# Designing an antibody Fv against a Methylobacterium response regulator

Target, a response regulator from Methylobacterium (possibly a single domain of it): MEPSSPITTYRCICESVSHPEPCALVVDDDGLIRMDAMDILQDAGFRTFEASDGDKAMTLLAREHAVIVLLFTDVQMPGTRNGFAVARETASRWPHIAIVVASGHVRPEPGEMPEVARFIGKPFTSDMVHDHLRDILPDGRKPAPLRNREQAGSAP

Starting heavy chain (HC) and light chain (LC), each numbered sequentially: VH: EVKLEESGGGLVQPGGSMKLSCVASGFHFKYLVMNWVRQSPEKGLEWVAEILNIYQGYGTHYAESVKGRFTISRDDSKSSVYLQMNNLRPEDTGIYYCTRKVLYILDYWGQGTLVTVSA VL: DIVLTQSPASLAVSLGQRATISCRASESLLKGNYNFLNWFQQKPGQPPKLLIYSASWLDSGVPARFSGSGSGTDFSLNIHPMEEDDIAMYFCQQSFQLPLTFGGGTKLEIK

Here is the predicted structure of the unmutated complex.
């Protein structure tokens, strides 16, 4: 079964070439904040998935991890997993996924977040989020709007 | 656009000391993990050290060959990373590159600064 | 430490033909669905330049004639068709664990 081999697993990366828009997962128990974050990420060029808690986020990640390149999660959420737990599990299981953890009330202790995760404070703006995303994604995984903060004037 | 510029290399005698600097621009420096990698004809490309970002407590890691002699540090207010090299040996000779790490990838490299350790 | 063994050490390829460079890791570089294997190009007097990350993902701006394949311990870099601009040293590099390590390099020339 060639298509299901380890080669096929990394070939899901080739599927992202045939489906160029990168996917992001937004996790927040507050429906309004979750919708605002989804709008911001869609404006950045992402397709979005959503989850209202960490346990649902992990279930969705187990199913869709091959197409998700960004996790955007709140810290304080109901259920068995807070945002730091979701971030640690995601980094361990799916290292290709960039991680943003957002909070207005909780700041991370050293080592509480995985090395690759970025913390941002709430409240956040579209510009603030977009600026952070430009720094945490490899160029090949950025949606087009994020690739050129200032490139329009430098490319003939 | 991301730019990294190393400086501070030169000729030094064995047992001597030298401090390298790398100035970064075009990204939010304080959120990135920074690395030094060196290159010599005899050993090729060799990772030297890394310094983690603010959320990881600026933790540091070193190649075994330099542990105890080299110290990596950073100043986020100056968008700079440094490599203090003490008790230098001839095998430390090479071009030293500053590079940043994004999602486990050394995606941007400076032009390098040459360090020569010779009697 | 994870040892990366590149072959061949030197390769001469006619213009328009296929160049294939191998990299073998002493331990698996696969964690989950992610291969921690990258490829770099280095031209004389220049720093290494990222070509491919995660075994097969082309970096932005890298020509489509470059491709990467493999998983676990065995990886390949392919260049087809070979062009003069591709004369360089090529290195594989692992980010699975510290210390980060590089292959010994492959010198690619025009035949």
């Amino acid at each position: 079964m060639e298509p299901s081999s380890p080669i096929t697993t990394y070939r899901c990366i080739c599927e992202s070439v045939s489906h160029p828009e990168p996917c992001a997962l937004v996790v927040d128990d507050d429906g309004l904040i979750r919708m605002d974050a989804m709008d911001i990420l869609q404006d950045a060029g992402f397709r979005t998935f959503e989850a209202s808690d960490g346990d649902k986020a992990m279930t969705l990640l187990a199913r869709e991890h091959a197409v998700i390149v960004l996790l955007f999660t709140d810290v304080q959420m109901p259920g068995t997993r807070n945002g730091f737990a979701v971030a640690r599990e995601t980094a361990s299981r799916w290292p290709h996924i960039a991680i943003v953890v957002a909070s207005g009330h909780v700041r991370p202790e050293p080592g509480e977040m995985p090395e690759v995760a970025r913390f941002i404070g709430k409240p956040f703006t579209s510009d603030m989020v977009h600026d952070h995303l430009r720094d945490i994604l490899p160029d090949g995984r950025k949606p087009a709007p994020l690739r050129n903060r200032e490139q329009a004037g430098s490319a003939p | 656009e991301v730019k990294l510029e190393e400086s501070g290399g030169g000729l030094v005698q064995p047992g001597g000391s030298m401090k390298l600097s790398c100035v970064a621009s075009g990204f939010h420096f304080k959120y990135l993990v920074m690395n030094w990698v060196r290159q010599s004809p005899e050993k090729g490309l060799e990772w030297v050290a890394e310094i983690l970002n603010i959320y990881q407590g600026y933790g540091t890691h070193y190649a075994e060959s330099v542990k105890g002699r080299f110290t990596i540090s950073r100043d986020d207010s100056k968008s700079s990373v440094y490599l203090q090299m003490n008790n230098l040996r001839p095998e430390d000779t090479g071009i030293y590159y500053c590079t940043r790490k994004v999602l486990y990838i050394l995606d941007y490299w400076g032009q390098g600064t040459l360090v020569t350790v010779s009697a | 430490d994870i040892v990366l063994t590149q072959s061949p050490a030197s390769l001469a390829v006619s213009l328009g033909q296929r160049a294939t460079i191998s990299c073998r890791a002493s331990e698996s570089l696969l964690k989950g669905n992610y291969n921690f294997l990258n490829w770099f190009q280095q031209k004389p007097g220049q720093p290494p330049k990222l070509l491919i990350y995660s075994a097969s993902w082309l970096d932005s701006g890298v020509p489509a004639r470059f491709s990467g394949s493999g998983s676990g311990t065995d990886f390949s870099l392919n260049i087809h068709p070979m062009e003069e601009d591709d004369i360089a040293m090529y290195f594989c590099q692992q980010s699975f664990q510290l210390p980060l390590t590089f292959g010994g390099g492959t010198k690619l020339e025009i035949k």

All structures here are computed, and each outcome is an assessment of the predicted interface rather than a measurement.

## CDR-H3 and the flanking loops

The first step, HC L103S in CDR-H3, is a large predicted loss. The leucine rests against target A98, V116 and P138, and with serine the model cannot place the antibody reliably. A small polar side chain probably leaves this hydrophobic patch uncovered. The starting design remains the parent sequence.

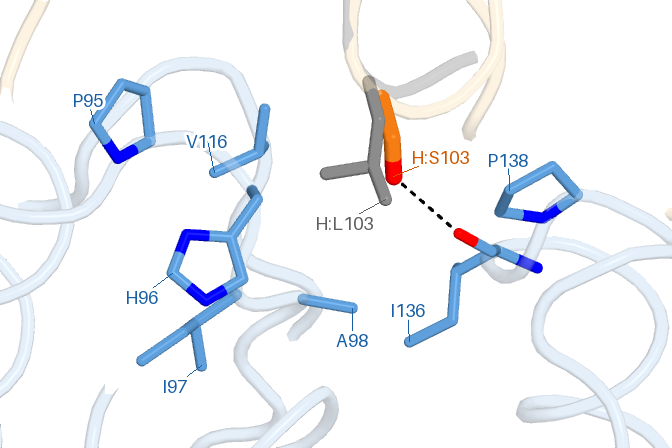
HC L103S near target A98, V116 and P138, with the old side chain in gray, the new one in orange and target residues in blue. Dashes in these pictures mark polar contacts in a single prediction; the text counts only contacts that most of the models share.

LC K31W, in CDR-L1, is computed to be unfavorable and is dropped. The lysine lies along target S92 and P95, whereas the tryptophan variant has no dependable binding position. A broad, rigid ring may fit poorly where a slender, flexible chain can adapt.

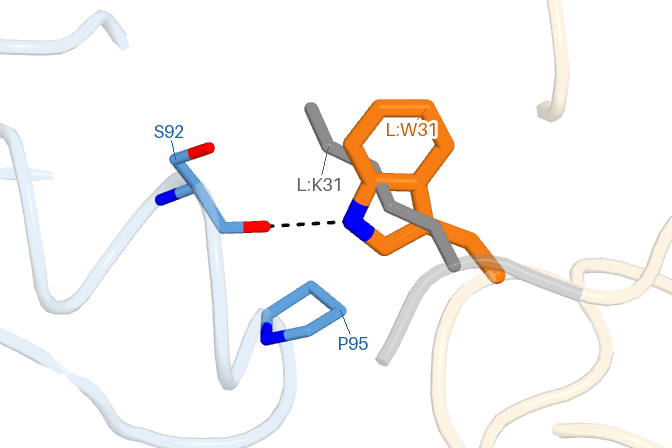
LC K31W beside target S92 and P95.

Together, HC L32Y, N53R and V102L make a far poorer predicted binder, so none is kept. HC L32 only grazes target R118 and D135, and HC N53 grazes target E115, but HC V102 sits firmly against target I136, L137 and P138. All three replacements are larger, so crowding is plausible, though the uncertain structure cannot show which is responsible.

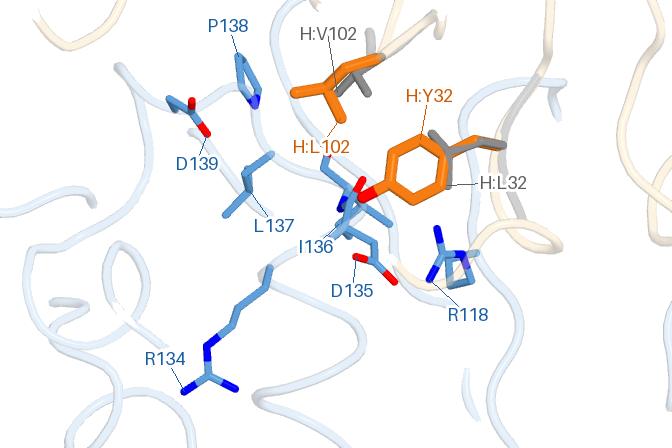
HC V102L and L32Y, laid onto the parent's pose, near target R118, D135 and I136 to P138.

## Around target E115

With HC Q56R in CDR-H2, the design is much less likely to bind, by the model, and the glutamine stays. Its amide hydrogen-bonds to the backbone of target M113 and P114 while the residue leans on target E115. Arginine might seem a natural partner for that glutamate, but no trustworthy complex emerges. The site probably depends on glutamine's reach and hydrogen-bond geometry.

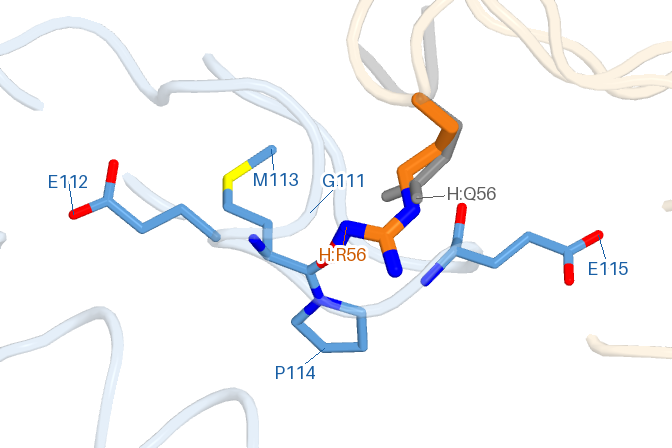
HC Q56R beside target M113, P114 and E115.

HC V33T, in CDR-H1, is a predicted gain. Valine simply lies against target E115, while threonine keeps that contact and adds a hydrogen bond. The likely benefit is a polar partner for the carboxylate with almost no change in shape. Although HC L103 loses contact with target V116 and HC Y108 loses its hydrogen bond to target D139, this variant becomes the parent sequence.

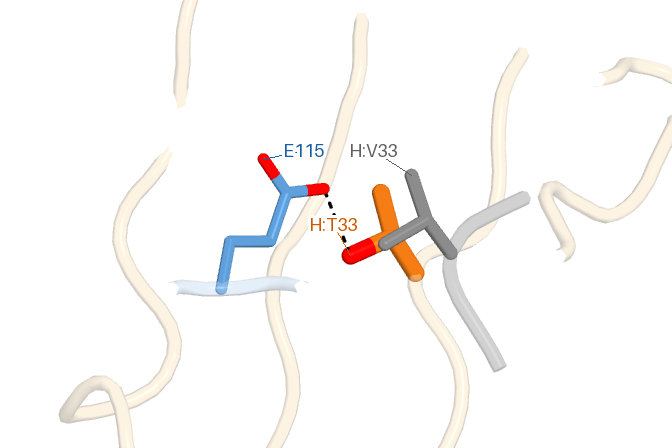
HC V33T next to target E115.

## The target's P95 and P138 loops and their surroundings

The framework substitution LC Y53F is computed to be favorable and is carried forward. In the parent, the tyrosine contacts target P138, and phenylalanine extends this to target G140 and R141. Removing the hydroxyl may let the ring settle closer. Elsewhere, HC Y108 regains its hydrogen bond to target D139 and LC D59 forms one with the target G140 backbone, while HC Q56 loses its bond to target P114.

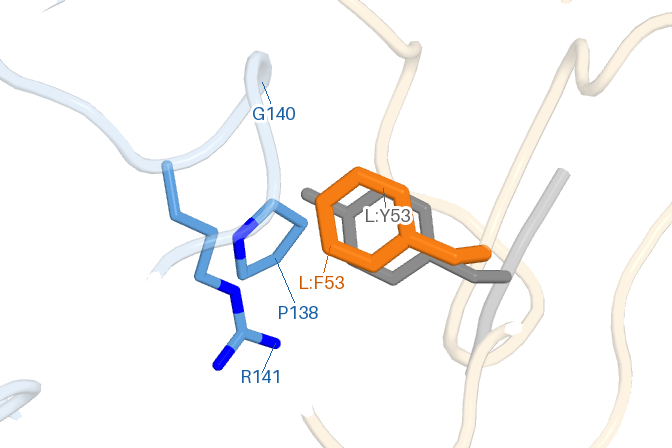
LC Y53F against target P138, G140 and R141.

HC L103Y is expected to be a far weaker binder and is discarded. The tyrosine hydrogen-bonds to the backbone of target P95, H96 and I97 and still meets target A98, but gives up leucine's contacts with target V116 and P138. HC H28 and HC Y55 also lose hydrogen bonds, to target D135 and G111 respectively, and HC V102 parts from target L137. Taken with the serine result, this suggests a site suited to a medium-sized hydrophobic residue, where new hydrogen bonds cannot make up for a disturbed fit.

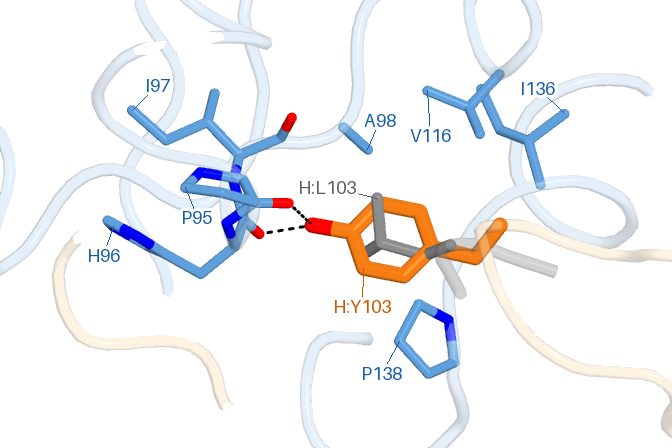
HC L103Y among target P95 to A98, V116 and P138.

Back in CDR-H1, HC T33D gives a poorer predicted binder, and threonine is retained. The hydrogen bond to target E115 gives way to a salt bridge with target R118, and the antibody shifts. Some contacts form, but HC H28 leaves target H132 and HC Y55 loses its backbone bond to target G111. Repulsion between the aspartate and target E115, which neither valine nor threonine would cause, may drive the move.

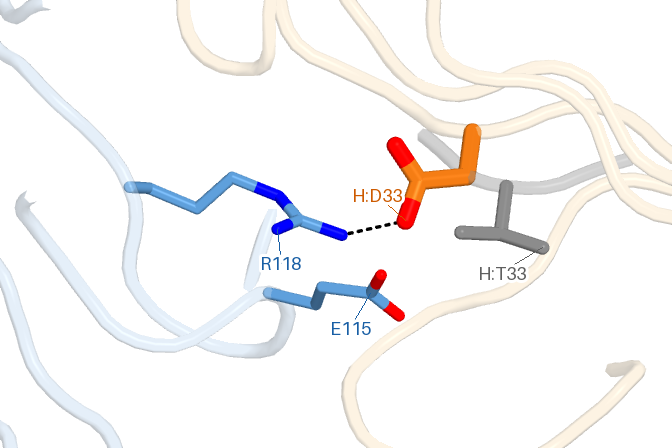
HC T33D with target E115 and R118.

LC Y34F, in CDR-L1, leaves predicted binding about the same and is not adopted. Either ring lies against target P95 and H96, so the hydroxyl appears to contribute little.

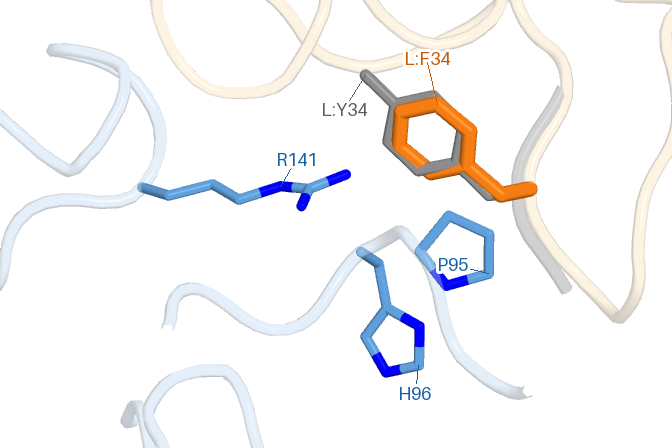
LC Y34F beside target P95, H96 and R141.

The next step combines HC N53G, HC V102D and LC G32V, for a large predicted loss that leaves the parent sequence unchanged. HC N53 and LC G32 make only glancing contact with target E115 and R93 respectively, and the variant's placement is unreliable. Putting a charge against the hydrophobic target I136 to P138 stretch is a likely cause, but adding or removing a glycine could also reshape either of the other loops.

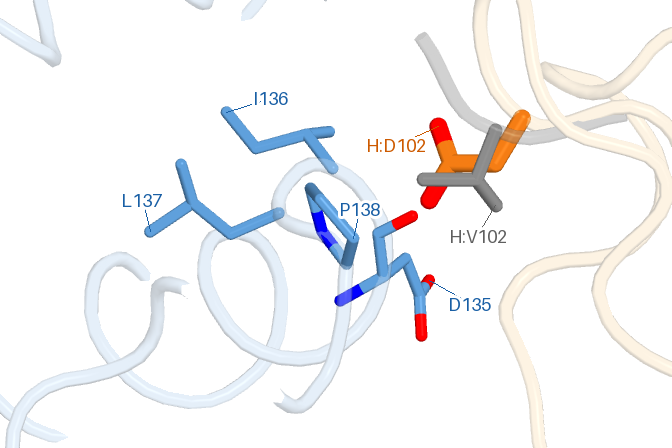
HC V102D, laid onto the parent's pose, near target D135 to P138.

For LC L58T in CDR-L2, the model sees little change, and leucine stays. Both residues only skim target G140, which probably explains why the side chain matters so little.

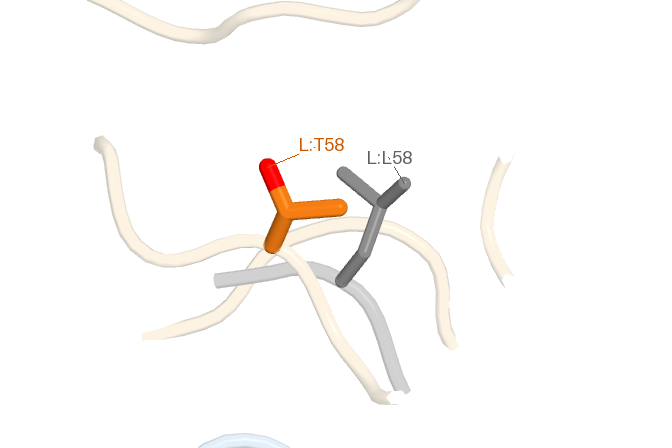
LC L58T, with no target residue close enough to be drawn.

## CDR-H1 and the interface rim

HC Y31V, LC K31R and LC D59A together are computed to be strongly unfavorable and are set aside. The HC valine contacts target R118 and adds a backbone hydrogen bond there, but loses tyrosine's contact with target H132. The LC arginine reproduces lysine's contact with target P95 and its hydrogen bond to the target S92 backbone. The LC alanine removes a negative charge near target D139, but also the hydrogen bond to target G140. The lost contacts make HC Y31V and LC D59A the likelier causes, though neither is tested alone.

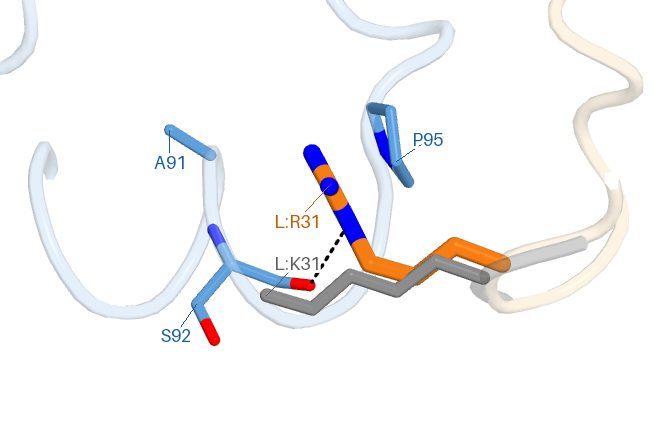
LC K31R near target A91, S92 and P95.

HC F27Y is computed to be roughly neutral, so phenylalanine remains. Both rings merely brush target D135, and the added hydroxyl finds no evident partner.

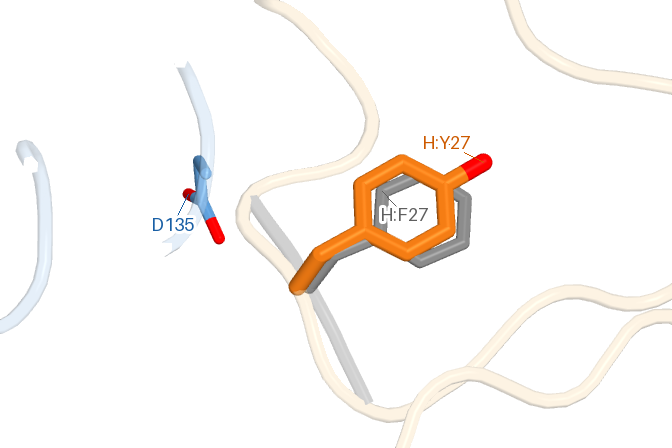
HC F27Y near target D135.

One position along, HC H28R makes the design less likely to bind, by the model, and is not kept. Histidine nestles against D131, H132 and D135 on a target helix, hydrogen-bonding to D135 through both its side chain and its backbone. Arginine forms a salt bridge with target D135 and a hydrogen bond to target H132, but loses the backbone bond and the contact with target D131. The compact ring seems to suit this helix better than a long charged chain does.

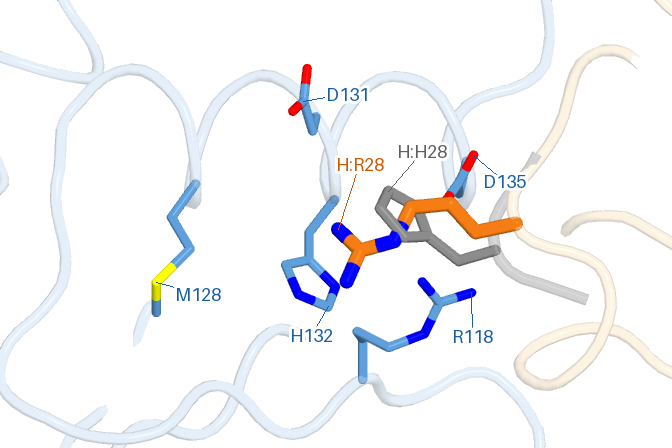
HC H28R beside target D131, H132 and D135.

A far weaker binder is expected from HC V102E, HC Y104F and LC S54G in combination, and the parent sequence stands. The model finds no convincing arrangement to replace the contacts of HC V102 with target I136 to P138 and of HC Y104 with target P95 and V116. LC S54 has no consistent target contact to lose. An acid at the hydrophobic valine site is again a suspect, but the other substitutions cannot be excluded.

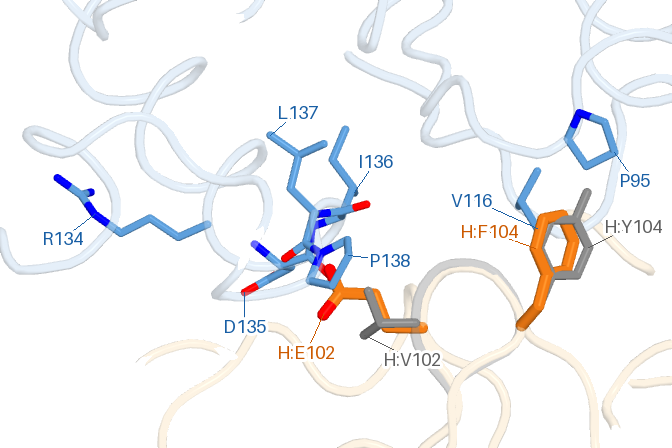
HC V102E and Y104F, laid onto the parent's pose, near target P95, V116 and I136 to P138.

LC G32S, D59E and L100Y yield a better predicted binder, which becomes the parent sequence. The serine turns a passing contact with target R93 into a hydrogen bond to its backbone. The glutamate keeps the bond to the target G140 backbone and now lies against target D139, despite their shared charge. LC position 100, in CDR-L3, makes no stable target contact with either side chain, while HC F27 gains firmer contact with target D135. The new contacts could explain the gain, but no single substitution can be credited.

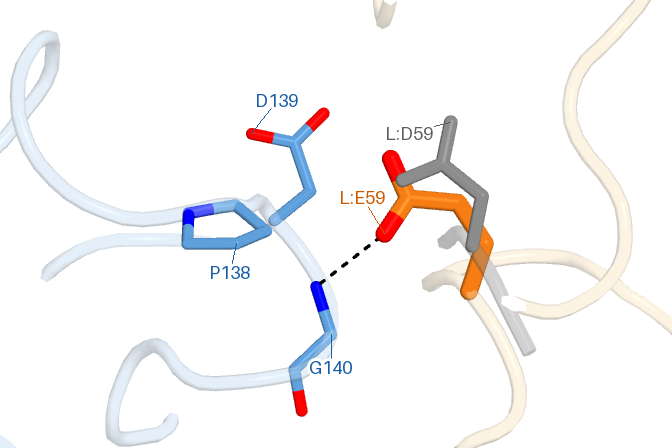
LC D59E beside target P138, D139 and G140.

HC L32T makes no appreciable difference to predicted binding and is left out. Leucine lightly touches target R118 and D135, threonine reaches only R118, and HC F27 loosens from target D135. These peripheral contacts seem to count for little.

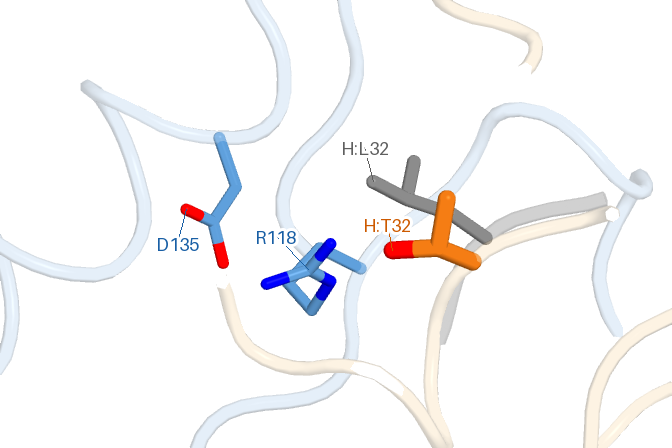
HC L32T near target R118 and D135.

## The whole interface

The best design carries HC V33T with LC G32S, Y53F, D59E and L100Y. It is a far better predicted binder than the starting design, and its interface is modelled with confidence.

Final sequence: VH: EVKLEESGGGLVQPGGSMKLSCVASGFHFKYLTMNWVRQSPEKGLEWVAEILNIYQGYGTHYAESVKGRFTISRDDSKSSVYLQMNNLRPEDTGIYYCTRKVLYILDYWGQGTLVTVSA VL: DIVLTQSPASLAVSLGQRATISCRASESLLKSNYNFLNWFQQKPGQPPKLLIFSASWLESGVPARFSGSGSGTDFSLNIHPMEEDDIAMYFCQQSFQLPYTFGGGTKLEIK

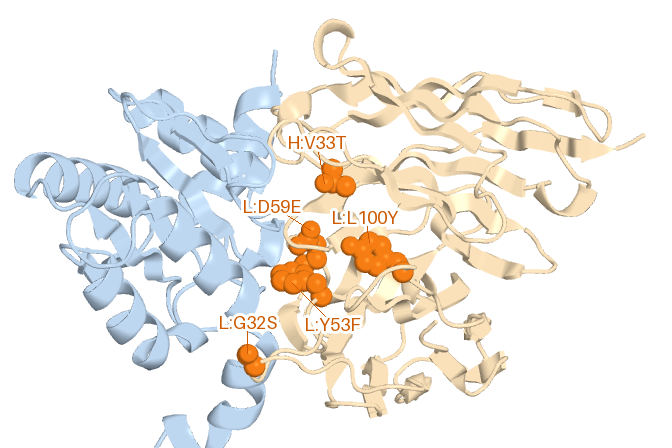
The final complex, with the target in pale blue, the binder in pale orange and side chains that differ from the start as orange spheres.

## What this target wants from a binder

The predictions favor a closely fitted hydrophobic center. HC L103 covers target A98, V116 and P138, and both serine and tyrosine are strongly disfavored there. HC V102 meets target I136 to P138 and appears best left as valine, although its replacements are only tested in combinations. Target P138, G140 and R141 favor phenylalanine over tyrosine at LC 53, while either ring serves at LC 34.

Around target E115, the model favors neutral hydrogen-bonding residues, threonine at HC 33 and glutamine at HC 56, alongside the existing salt bridge from HC K101. On the target helix bearing H132 and D135, it prefers histidine to arginine at HC 28, with HC Y31 adding ring contact. At the rim, LC S32 and LC E59 bond to the target backbone at R93 and G140, though they are supported only as part of a group.

The predictions argue against tryptophan at LC 31, an acid at HC 33, and arginine at HC 28 or HC 56, despite the nearby acidic target residues. Across this interface, a new salt bridge or hydrogen bond is most promising when it preserves the fit already present.